# Designing a minibinder against a Nudix hydrolase domain-containing protein

The target was a Nudix hydrolase domain-containing protein.

Target sequence: MAQASMTSYQPSSSTHNRSMEARVGRTKQRYGPDGSRLVAGIVPLNSDKTKVLIIESTRKPNCWVLPKGGWETDEENAETAAQREAWEEAGITGKVTKALGQIRDNRTTAKAIYLFFEMKVEEELTEWPEMKKRKRKWVAYKEAAEKFGSRSEMLDALERSSIKR

Starting binder sequence: QLTYDERMFLKRVSPIRKAFYERAKKLGITEDQARKILKVAMSGKKPDWKELEAAVKGAGVNLTEEQMEELFEDFDDDISFEGVDQ

All structures and outcomes described here were computed, so "stronger" and "weaker" refer to predictions rather than measured affinities.

## The acidic loop and helix 1

The first replacement, Asp77Arg, reversed a charge in the binder's acidic loop. Asp77 had formed salt bridges with target Lys68 and Arg134, hydrogen-bonded to Ser57 and rested against Arg59. The variant was expected to be a weaker binder and was dropped. It could not be placed reliably on the target, probably because arginine turned attraction to a basic patch into repulsion.

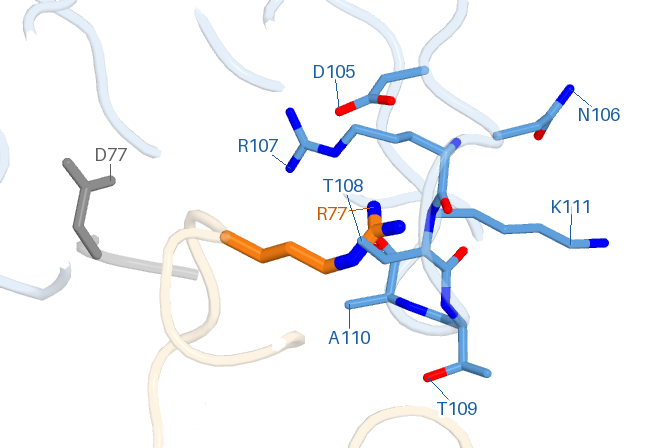
Asp77Arg overlaid on the parent's pose near target residues Asp105 to Lys111, with the old side chain gray, the new one orange and the target blue. In every panel, a dashed line is a polar contact in that particular model; the text counts only contacts that most of the models share.

Asp5Gln in helix 1 and Asp48Asn in the loop before helix 3 neutralized two acids. Asp5 had grazed target Lys28, Gln29 and Tyr31, and Asp48 had grazed target Thr58. Predicted binding was about the same, so the parent sequence was kept. Both amides remained peripheral, and new contacts from binder Met8 and Lys11 around target Pro33 and Asp34 brought no evident benefit.

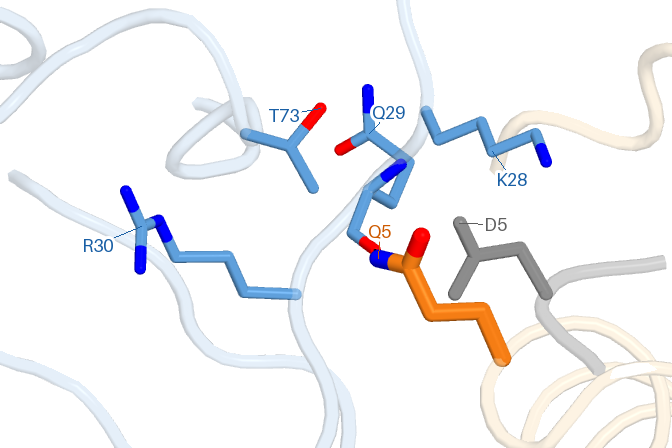
Asp5Gln beside target Lys28, Gln29, Arg30 and Thr73.

Met8Ile changed a helix 1 residue that lay against target Tyr31. This variant was expected to be neither a stronger nor a weaker binder and was not adopted. Isoleucine preserved the contact, suggesting that either hydrophobic side chain could serve. Binder Glu73 and Asp74 also gained contacts with target Thr108 and Ala110, respectively.

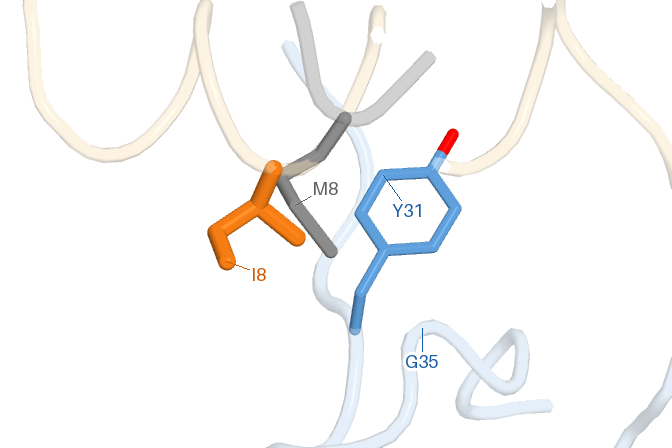
Met8Ile with target Tyr31 and Gly35.

## Around the target's Thr58 to Pro61 loop

Ala41Gly in helix 2 was paired with Glu73Phe in the acidic loop. Ala41 had brushed target Arg59, while Glu73 had just reached target Lys60 and Thr108. Expected binding hardly moved, and the parent sequence stayed. Gly41 had no lasting contact, whereas Phe73 leaned on target Thr108 and hydrogen-bonded through its backbone to Lys60. The two effects may have been small or may have cancelled.

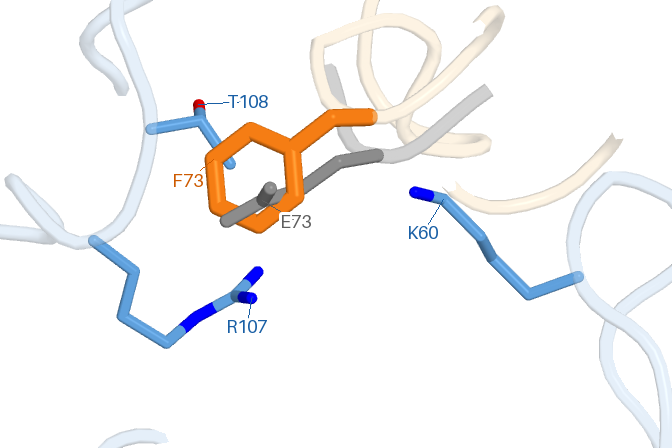
Glu73Phe with target Lys60, Arg107 and Thr108.

Trp49Asp replaced a helix 3 residue that had lain across target Arg59, Lys60 and Pro61 and shared a backbone-to-backbone hydrogen bond with Thr58. A weaker binder was expected, so tryptophan was retained. Modelling gave no dependable arrangement for the complex. Although an acid might seem suited to these basic neighbours, aspartate probably could not replace the broad packing surface of the indole ring.

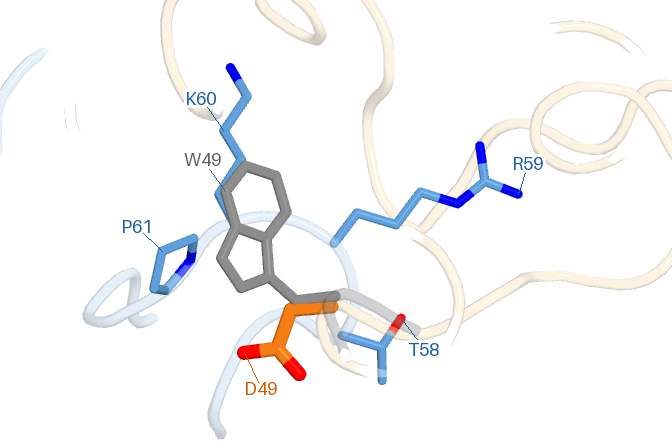
Trp49Asp with target Thr58, Arg59, Lys60 and Pro61.

## Around target Arg37 and Lys68

Arg12Tyr, Asp48Leu and Asp77Tyr came together. Binder Arg12 had pressed against target Arg37 despite their like charges, Asp48 had skimmed target Thr58, and Asp77 had bridged target Lys68 and Arg134. The combination was expected to be a weaker binder and was discarded. Its position on the target was uncertain. Losing the Asp77 salt bridges was a plausible cause, consistent with Asp77Arg, though the other replacements may have contributed.

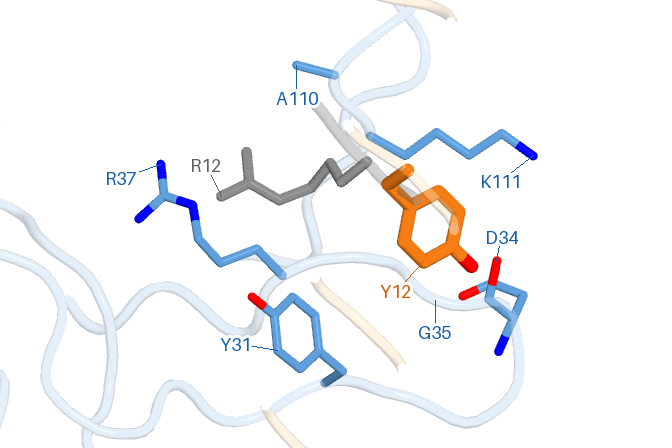
Arg12Tyr overlaid on the parent's pose, near target Tyr31, Arg37 and Ala110.

Another variant combined Glu6Asp, Pro47Gln and Asp78His. Glu6 had no persistent target contact, the Pro47 backbone had hydrogen-bonded to target Arg59, and Asp78 had formed a salt bridge with target Lys68. The prediction was for a weaker binder, leaving the parent sequence in place. No trustworthy bound structure emerged. A mostly neutral histidine would pair less well with lysine, and losing proline might loosen its loop, but neither effect was tested alone.

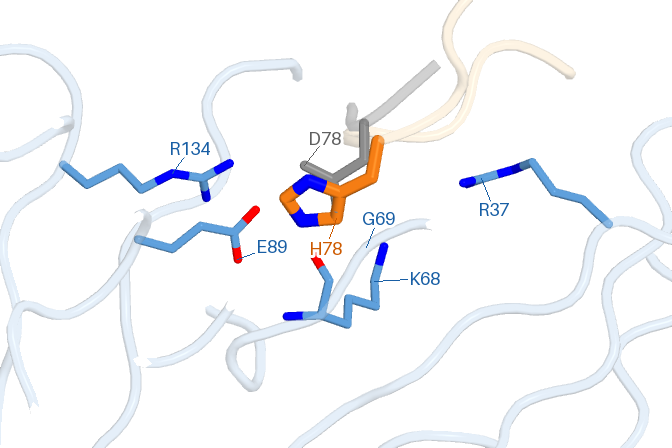
Asp78His among target Arg37, Lys68, Gly69, Glu89 and Arg134.

Glu73Ala and Ser80Asn both fell in the acidic loop. Glu73 had made only glancing contact with target Lys60 and Thr108, and Ser80 had no regular partner. This variant was expected to be a stronger binder and became the parent sequence. Ala73 still brushed target Thr108, and the Asn80 backbone hydrogen-bonded to target Gln29. Because that bond used the main chain, a shift in loop shape may have helped, although neither replacement could be credited separately.

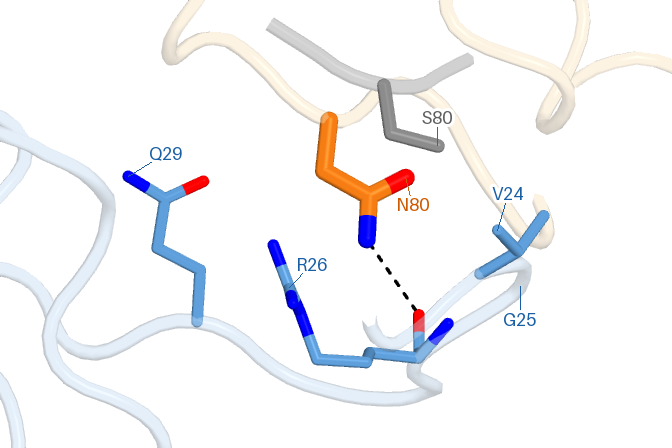
Ser80Asn with target Val24, Gly25, Arg26 and Gln29.

Lys46Asn and Asp78Glu followed. Loop residue Lys46 had only skirted target Arg59. In the new parent sequence, Asp78 formed salt bridges with target Arg37 and Lys68, nestled against Val39 and Gly69, and bonded through its backbone to Gln29. The pair was expected to give a weaker binder and was rejected.

Asn46 hydrogen-bonded to target Arg59, but Glu78 kept only faint contact with target Arg37. Binder Asp76 and Ile79 lost their hold on that arginine, and Asn80 lost its bond to target Gln29. Since glutamate preserved the charge, its extra length may have upset a close fit.

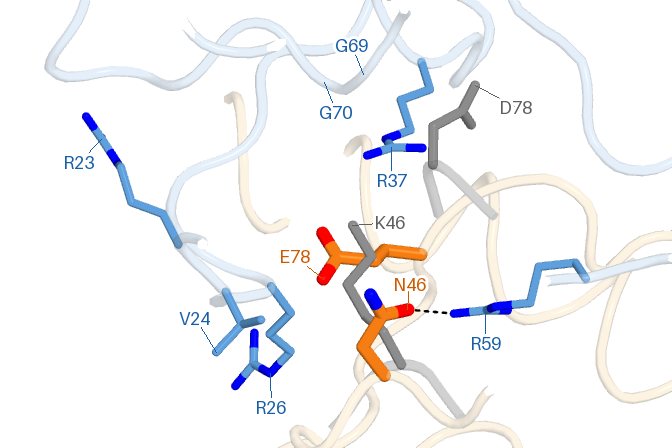
Asp78Glu and Lys46Asn with target residues including Arg37, Arg59 and Gly69.

Glu65Val in helix 4 accompanied the loop replacements Ile79Arg and Glu82Asp. Glu65 had rested on target Pro61, Ile79 on target Arg37, and Glu82 on target Gly25, with a hydrogen bond to the adjacent Arg26 backbone. The resulting variant was expected to be a weaker binder and was set aside.

Arg79 gained a salt bridge to target Asp105 and hydrogen bonds to Tyr114 and the Ala110 backbone, but approached the positive Arg107. Asp82 sat near target Glu72, and Val65 scarcely reached target Pro61. Binder Asp76 lost its salt bridges to target Arg37 and Lys68, and binder Asp78 lost its bridge to Arg37. Those losses and the like-charge pairings probably outweighed the new bonds.

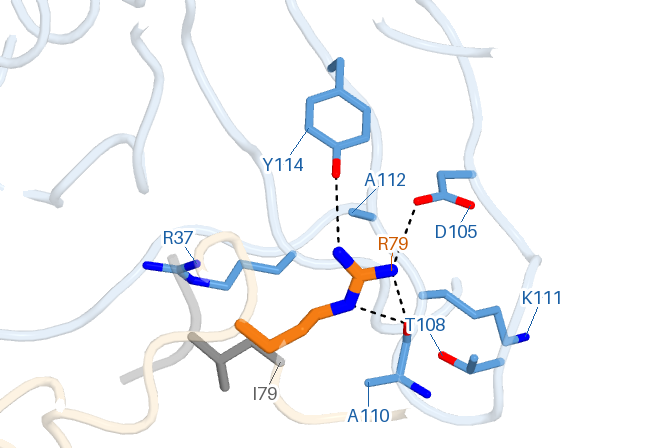
Ile79Arg with target residues including Arg37, Asp105, Ala110 and Tyr114.

## Helix 1 and target Tyr31

Pro15Ala replaced a proline within helix 1 that had lightly touched target Thr109. The variant was expected to be a much stronger binder and was carried forward. Alanine touched Thr109 just as lightly, but binder Tyr4 now lay against target Tyr31 and Gly32 and hydrogen-bonded to the Gly32 backbone. Some contacts disappeared, including those from binder Asp76 to target Arg37 and from binder Asn80 to target Gln29. Proline interrupts helical hydrogen bonding, so alanine probably allowed a more regular, better seated helix.

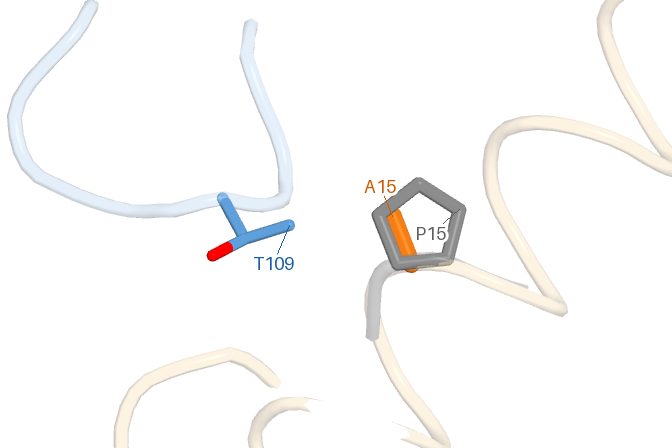
Pro15Ala near target Thr109, with the previous binder overlaid on the new pose.

Phe9Lys, Arg12Met and Ile79Val were introduced together. Phe9 had contacted target Thr27 and Tyr31, Arg12 now bonded to the backbones of target Gly35 and Thr109, and Ile79 lay against target Arg37. A stronger binder was expected, and all three entered the parent sequence.

Lys9 kept contact with target Tyr31, Val79 with target Arg37, and Met12 touched both. Binder Asp74, Asn80 and Glu82 gained hydrogen bonds, while Asp77 lost its bond to target Ser57. Neutral methionine may have suited the surroundings of target Arg37 better than arginine, but its contribution was not isolated.

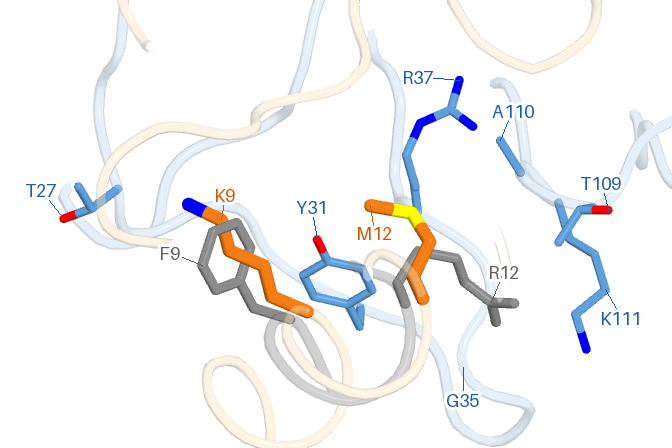
Arg12Met and Phe9Lys with target residues including Thr27, Tyr31, Gly35 and Arg37.

## The other helices and the binder's tail

Gly58Asp added a charge at a helix 3 position with no sustained target contact. The variant was expected to be a comparable binder and was not retained. Aspartate found no partner either, probably because it lay too far from the interface.

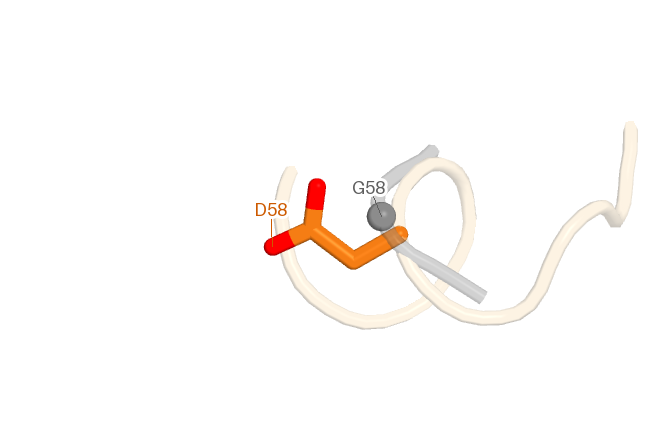
Gly58Asp, with no target residue near enough to draw.

Phe75Tyr and Glu82Gln altered the acidic loop and tail. Phe75 had grazed target Arg59, while Glu82 touched target Gly25 and bonded to the Arg26 backbone. Together they were expected to make a weaker binder, so neither was kept.

Tyr75 settled against target Arg59, and Gln82 stayed on target Gly25 without the hydrogen bond. Binder Pro47 lost its bond to target Arg59, binder Glu65 left target Pro61, and the contacts of binder Asp77 rearranged. Tyrosine may have disturbed the fit around that arginine, though the lost tail charge could also have mattered.

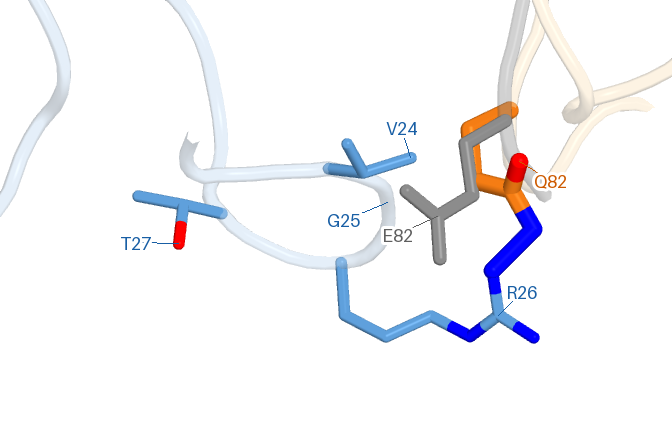
Glu82Gln with target Val24, Gly25, Arg26 and Thr27.

Asp32Glu in helix 2 and Glu53Gln in helix 3 were combined with Glu82Ala. Of the old residues, only Glu82 had steadily engaged the target, at Gly25 and Arg26. Predicted binding was essentially unchanged, and the parent sequence stood. Ala82 lay against target Gly25 and Thr27 without the Arg26 hydrogen bond, suggesting that this bond and the charge were dispensable.

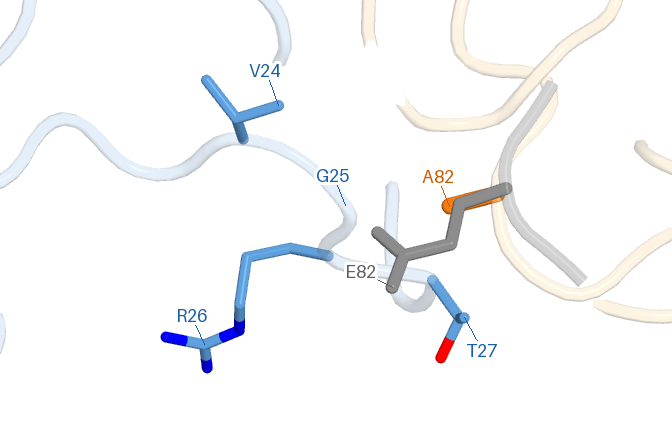
Glu82Ala with target Val24, Gly25, Arg26 and Thr27.

Glu69Leu changed a helix 4 residue that had no consistent target partner. A binder of similar strength was expected, and glutamate was kept. Leu69 reached target Lys60, while binder Asp77 gained contacts with target Thr58 and Arg59 but lost its salt bridge to Lys68. These changes may have offset one another.

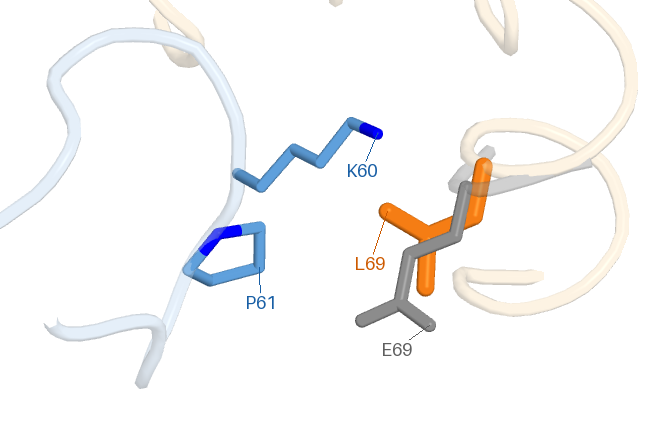
Glu69Leu with target Lys60 and Pro61.

## The whole interface

The best design carried Phe9Lys, Arg12Met, Pro15Ala, Glu73Ala, Ile79Val and Ser80Asn. It was expected to be a much stronger binder than the starting design, and its interface was modelled with confidence.

Final binder sequence: QLTYDERMKLKMVSAIRKAFYERAKKLGITEDQARKILKVAMSGKKPDWKELEAAVKGAGVNLTEEQMEELFADFDDDVNFEGVDQ

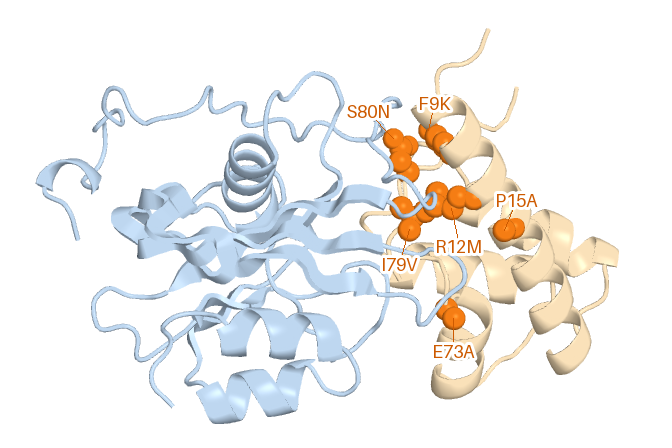
The final complex, with the target pale blue, the binder pale orange and side chains that differ from the start as orange spheres.

The predictions favored an acidic binder loop facing the target's basic residues. Binder Asp76 paired with target Lys68 and Arg151, Asp77 with target Lys68 and Arg134, and Asp78 with target Arg37 and Lys68. They also favored the large aromatic Trp49 of the binder against target Arg59 to Pro61. Helix 1 fared best with alanine at position 15, with binder Tyr4, Met8 and Met12 supplying aromatic and hydrophobic surface around target Tyr31. Binder positions 8, 58 and 69 tolerated the replacements tried.

The predictions argued against proline at binder position 15, aspartate at 49 and losing the acid at 77. Less certainly, because other replacements came along, they disfavored glutamate or histidine at 78, arginine at 79 and tyrosine at 75. Extra contacts at the rim often brought no predicted gain, so the results favored preserving the central aspartates and tryptophan while improving the fit of helix 1.